# A minibinder against a MoaD/ThiS family protein from Myxococcia

A tryptophan on a β-strand was the most distinctive residue of the binding site on the target, a MoaD/ThiS family protein from Myxococcia. The site also offered valines, prolines and several arginines. A 64-residue helical minibinder was altered against this surface, each mutant being made from the best design so far, here called the template. All structures and binding effects were predicted by computation, and none was measured experimentally.

Target sequence: MAVFVVPPALEAELGQDVVRSDAPDVASLLAEVRLRLSVERQALLERGALLVNGRSIHRLRGLDTPLAPEDQVWLVFPAAGG

Starting binder sequence: MPSPEEQRANILILARPFINRNKSDLDRARRQAEKTMDDFRENGVAEYLVQAFREYVERFLAAQ

In silico complex, binder last:
């Protein structure tokens, strides 16, 4: 199973510090997580940047990046407009 | 957007799984951390958070 490392901003709504999933790619993992969030917190998924194993998905295959067992998916946040 | 405190806590949370994945070779771990920091910057992460990541990673590596 791949592992989504839950940011503190999402922890209260997800009730977990990690989400383990059999999702085949980043898009599928995000869809699974999105269903468990309020609309307000879903916006954080859209505004944040995603990394797999410490590498930005922009250097991989974007949302189509495949996930292998024990891959780590991270969400980090850009500066709020400066 | 998450508060600065929440963003800093997120960076701390990420340093441990990073270390666990990379701890078998300290030089490689440092090279991978530099790549991760560059990727943070390219995605607009504030520099103080990028340096917090480096600091936390170095602290965990020194404790190995």

In the starting model, the binder's first helix ran from target Pro7 and Pro8 past Trp74, which was also met by the second and third helices. The second helix reached target Arg55 and Arg59, while the binder's N-terminal loop lay against target Leu44, Arg47 and Phe77.

## The first helix and the interface margins

The N10T mutant looked like an improvement in predicted binding. In the first helix, binder Asn10 had rested against target Pro7 and Pro8 and hydrogen-bonded to the backbone of Leu75. Threonine kept Pro7 but exchanged the others for Val76 and Phe77, a nonpolar patch that may have suited its methyl group. Elsewhere, binder Thr36 gained contact with target Trp74, and binder Ile13 left target Pro8. This mutant became the template.

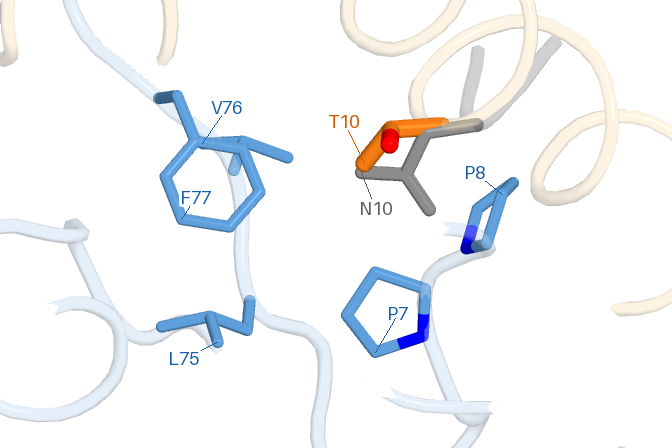
The N10T substitution, with the old side chain in gray, the new one in orange, and target Pro7, Pro8, Leu75, Val76 and Phe77 in blue. Here and below, any dashes link polar atoms that lie close in one sampled model; the text follows the consensus of the predictions, so the two can differ.

Adding P17H made the design bind the target better in the model. Histidine preserved the backbone hydrogen bond from this first-helix position to target Gln72 and added packing against Val5. Replacing a proline may also have relieved strain in the helix. Binder Ile13 regained target Pro8, although binder Thr10 lost target Val76. The template now carried N10T/P17H.

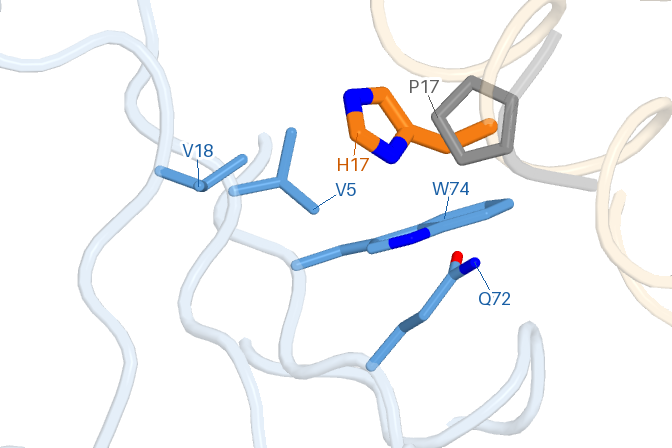
P17H beside target Val5, Val18, Gln72 and Trp74.

The predicted effect of I13V/E42Q on binding was neutral. The smaller valine still reached target Pro8, and glutamine in the second helix replaced the salt bridge to target Arg59 with a hydrogen bond. Both positions thus kept their partners, and the template was retained.

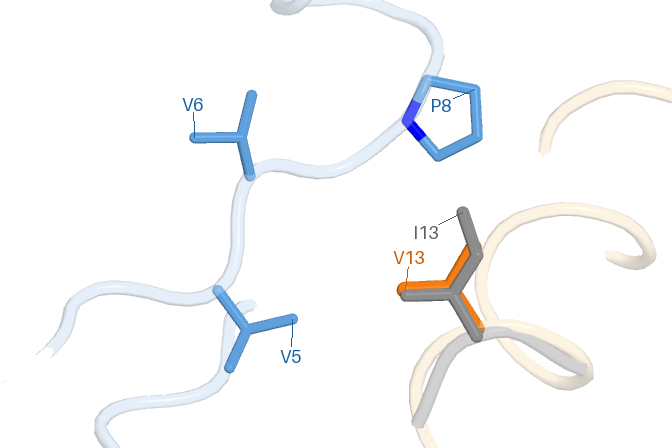
I13V near target Val5, Val6 and Pro8.

## The hydrophobic center and the N-terminal loop

The F40S mutant was expected to bind far less avidly than the template. Binder Phe40 had projected from the second helix onto target Leu51, Trp74 and Val76, whereas serine made no lasting contact with the target. A small polar side chain presumably could not cover this hydrophobic surface, and the substitution was discarded.

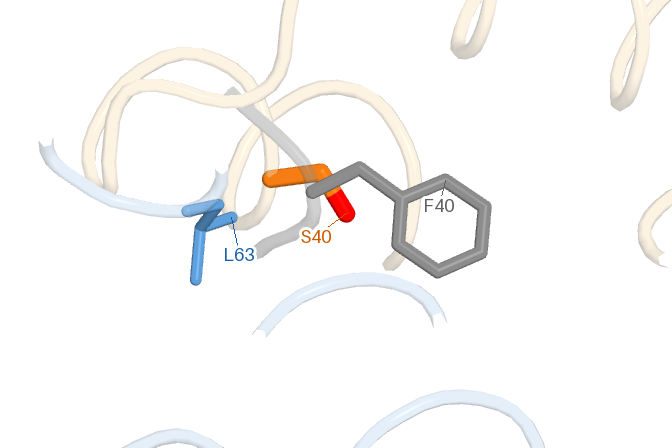
F40S, with the old binder laid onto the new pose and target Leu63 drawn.

According to the structural model, P2Y/F53M greatly decreased binding. Binder Pro2 had nestled against target Ala9, Leu44 and Phe77, and Phe53 of the binder's third helix against target Trp74. The mutant could not be placed reliably on the target, so there were no new contacts to interpret. Neither substitution could be blamed individually, and neither was kept.

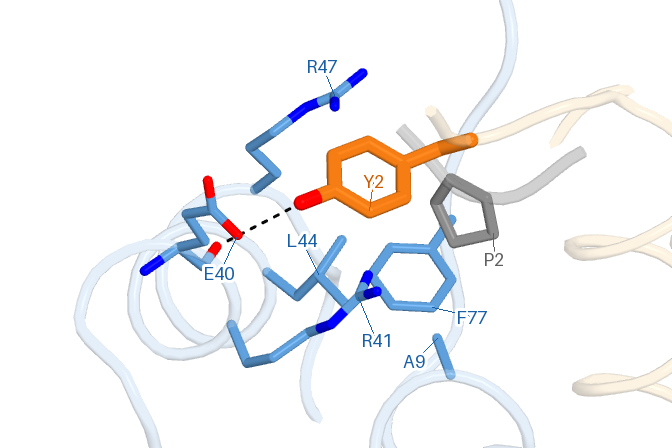
P2Y among target Ala9, Leu44, Arg47 and Phe77.

Set against the template, M1Q was predicted to be an equivalent binder. The terminal methionine had lain on target Arg47, Phe77 and Pro78, while glutamine only grazed Leu44, Arg47, Pro78 and Ala80. The methionine's packing therefore seemed to contribute little, and the template stood.

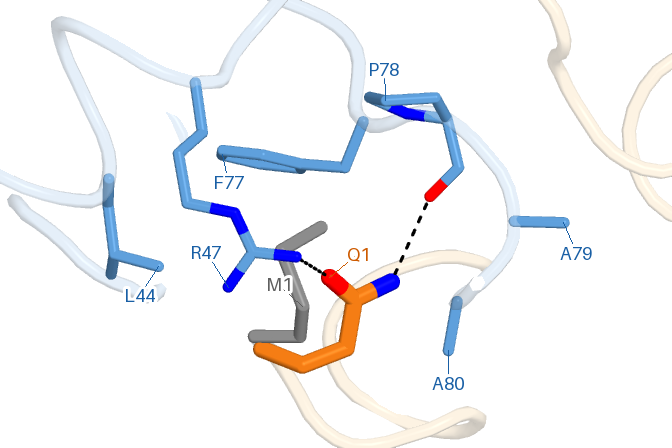
M1Q with target Leu44, Arg47, Phe77, Pro78 and Ala80.

The F18Y/F40P mutant looked like a large step backward in predicted binding. Both binder phenylalanines had contacted target Trp74, with Phe40 also covering target Leu51 and Val76, and the mutant yielded no trustworthy bound arrangement. Proline could have both removed that packing and distorted the second helix, in keeping with the result for F40S, but the part played by F18Y was not isolated. Both were dropped.

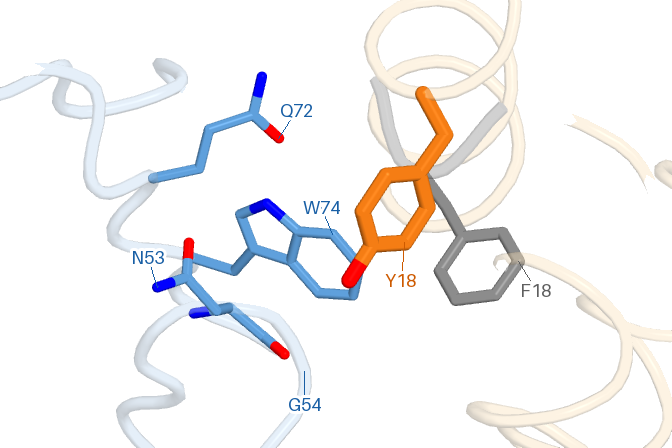
F18Y near target Asn53, Gly54, Gln72 and Trp74.

## Along the target's strands

The T10R substitution made the design bind worse in the model and was not retained. In the template, binder Thr10 only brushed target Pro7, Pro8, Leu75 and Phe77. Arginine packed against both prolines and hydrogen-bonded to the backbones of target Val5 and Leu75, while binder Met1 lost target Arg47, Phe77 and Pro78. Because M1Q had loosened the terminus without penalty, these contacts did not clearly explain the decline.

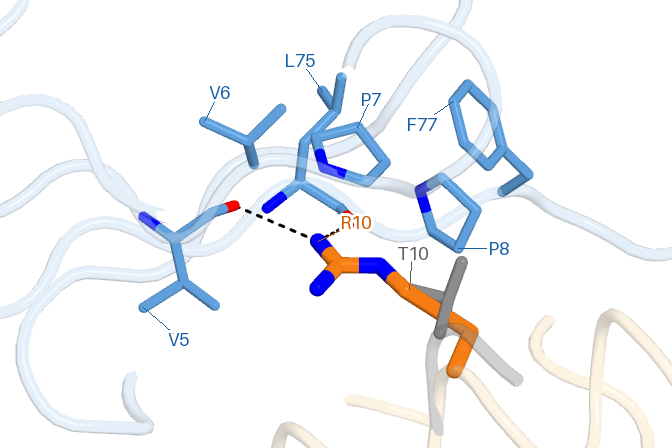
T10R with target Val5, Pro7, Pro8, Leu75 and Phe77.

The computed effect of V45I on binding was neutral. In the loop after the binder's second helix, valine had touched target Val76, and the larger isoleucine reached Phe77 and Pro78 as well. Binder Met1 lost target Pro78, so the gain may partly have been a redistribution of packing. Valine was kept.

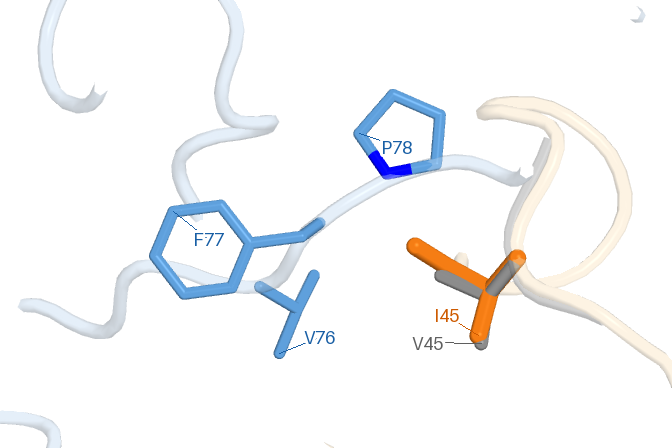
V45I against target Val76, Phe77 and Pro78.

The L14W/R21H mutant was expected to bind much less avidly than the template. In the first helix, tryptophan kept the leucine's contacts with target Val5 and Trp74 and extended to Leu75 and Val76. Histidine lay against target Asn53 and Gln72 but lacked the hydrogen bonds that binder Arg21 had made to target Asn53 and the Glu70 backbone. Crowding by the indole, the loss of those bonds, or both could have been responsible. The pair was rejected.

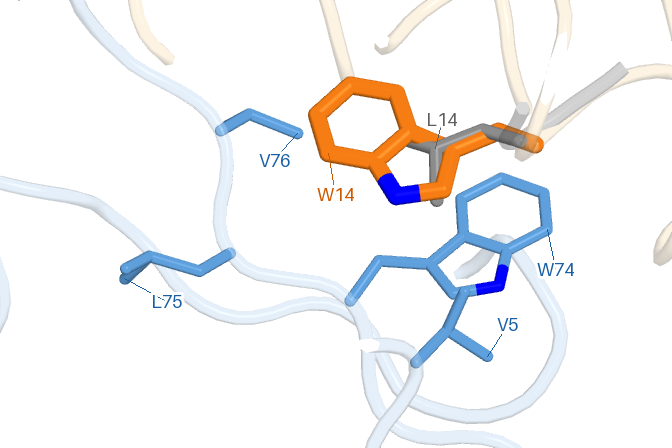
L14W beside target Val5, Trp74, Leu75 and Val76.

## The arginine patches and the N-terminus

According to the structural model, D39E left binding unaffected. Binder Asp39, in the second helix, had formed salt bridges with target Arg55 and Arg59 and a hydrogen bond to the Ser56 backbone. Glutamate kept that bond and the Arg59 bridge but merely packed against Arg55. Binder Lys35 also lost contact with target Arg55, and binder Asn43 its hydrogen bond to target Ser56. This basic patch apparently accepted either acid, and aspartate remained.

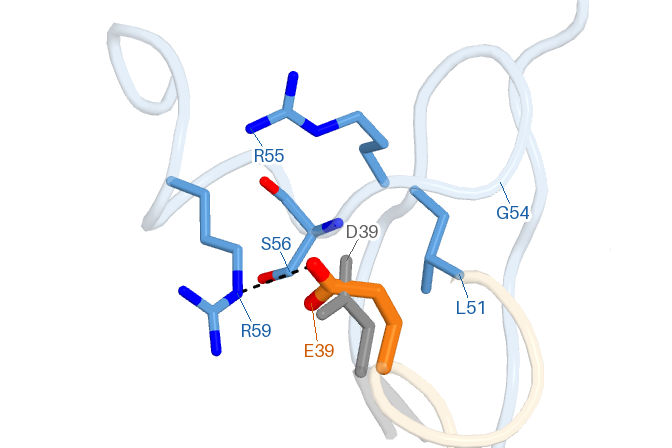
D39E near target Gly54, Arg55, Ser56 and Arg59.

The P2F variant, compared with the template, was modelled as an equivalent binder and was not adopted. Phenylalanine met target Ala9, Leu44 and Phe77 just as proline had, while binder Met1 lost target Phe77 and Pro78. An aromatic ring was thus tolerated here, making ring size alone an unlikely explanation for the P2Y/F53M result.

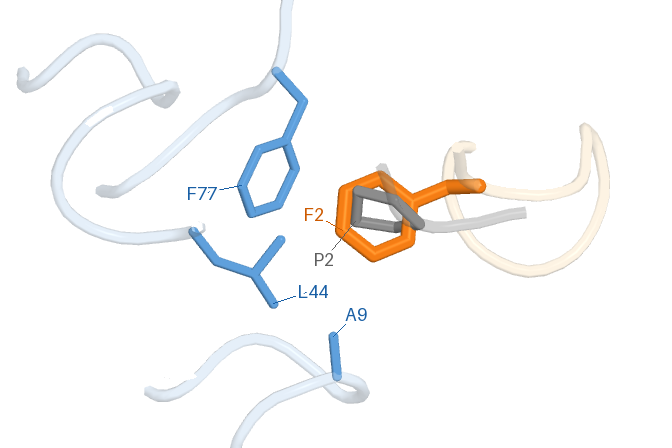
P2F against target Ala9, Leu44 and Phe77.

The M1F/E42R mutant looked like a wash in the predictions. Of the methionine's partners, phenylalanine retained only target Arg47. Binder Arg42 put a positive charge near target Arg59 in place of a salt bridge, while binder Asp39 gained packing on that same arginine. Together with I13V/E42Q, this suggested that the bridge from position 42 was dispensable. The template was unchanged.

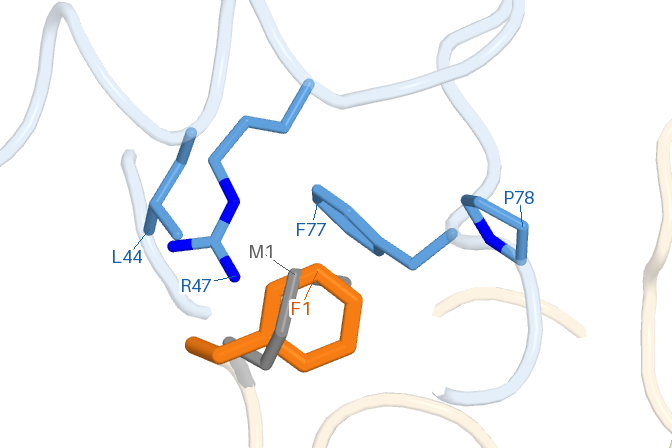
M1F with target Leu44, Arg47, Phe77 and Pro78.

## Around the target's proline pair

With I13F, the design bound no differently in the model. This first-helix side chain left target Pro8 for Val5 and Asp17, apparently trading one surface for another of similar value. Isoleucine stayed in the template.

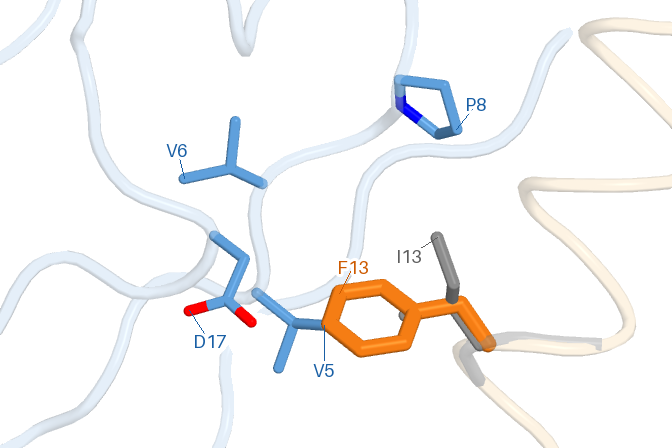
I13F near target Val5, Val6, Pro8 and Asp17.

The predicted effect of M1G/T10N on binding was positive. Glycine gave up the methionine's packing and only skimmed target Leu44 and Arg47. The restored asparagine replaced threonine's glancing contacts with packing on target Pro7 and Pro8 and a hydrogen bond to the Leu75 backbone, and binder Glu6 gained contact with target Ala9. Neither substitution could be credited alone. Since N10T had helped earlier, the preference at position 10 may have depended on the surrounding sequence. Both substitutions entered the template.

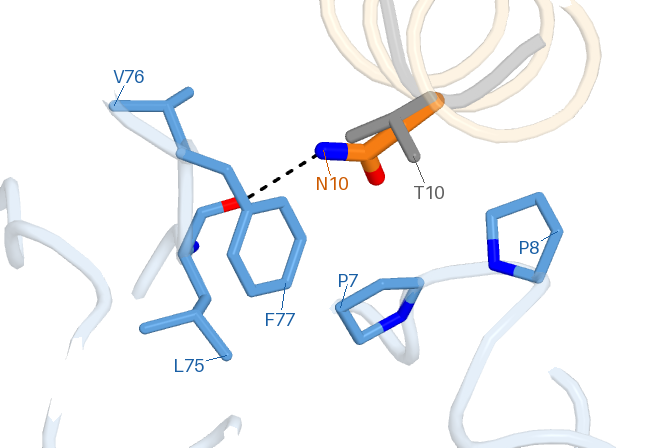
T10N beside target Pro7, Pro8, Leu75, Val76 and Phe77.

The I13R mutant was expected to bind about as well as this new template. Arginine kept the contact with target Pro8 and added packing on Val5, a hydrogen bond to the Val6 backbone and a salt bridge to Glu11. The cost of desolvating and ordering a long charged side chain may have offset these gains, and it was not carried forward.

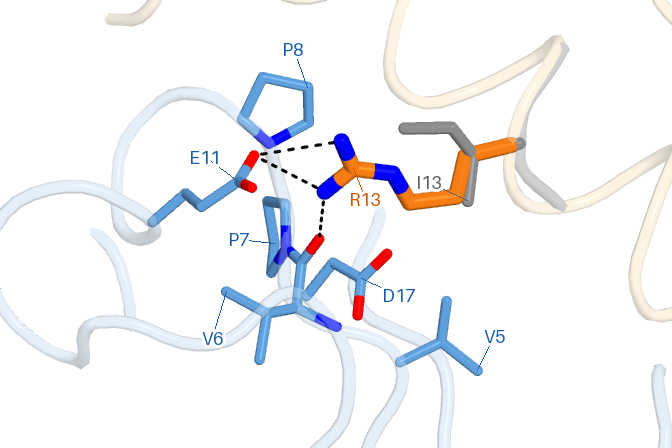
I13R among target Val5, Val6, Pro8 and Glu11.

## What the target asked of a binder

The best design was the template produced by M1G/T10N. It differed from the starting sequence only by M1G/P17H, yet was predicted to bind far better, with a confidently modelled interface.

Final binder sequence: GPSPEEQRANILILARHFINRNKSDLDRARRQAEKTMDDFRENGVAEYLVQAFREYVERFLAAQ

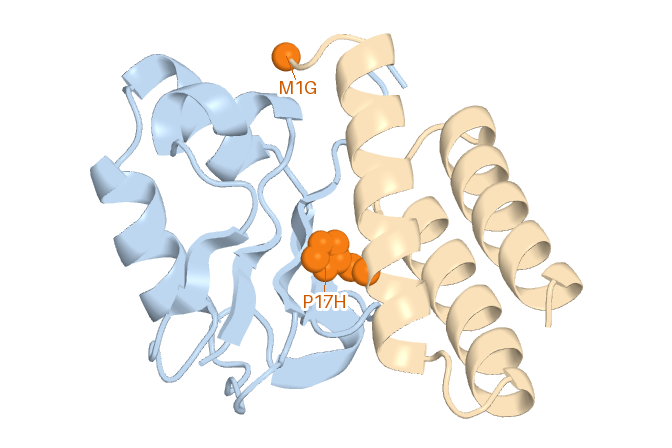
The whole final complex, with the target in pale blue, the binder in pale orange, and the side chains that differ from the start as orange spheres.

The predictions favored a hydrophobic cluster around target Trp74, formed by binder Leu14, Phe18, Phe40 and Phe53. The case for a large nonpolar side chain was clearest at position 40, since the others were changed only in pairs. Around this center, the favored design had histidine rather than proline at 17, Arg21 hydrogen-bonding to target Asn53 and the Glu70 backbone, and an acid at 39 facing the target's arginines. Asn10 was favored in combination with Gly1.

Binder positions 13, 42 and 45 tolerated the replacements tried, and extra contacts there brought no predicted gain. The predictions argued against serine at 40 and arginine at 10, and against the pairs P2Y/F53M, F18Y/F40P and L14W/R21H, each of which altered the cluster around the target's tryptophan.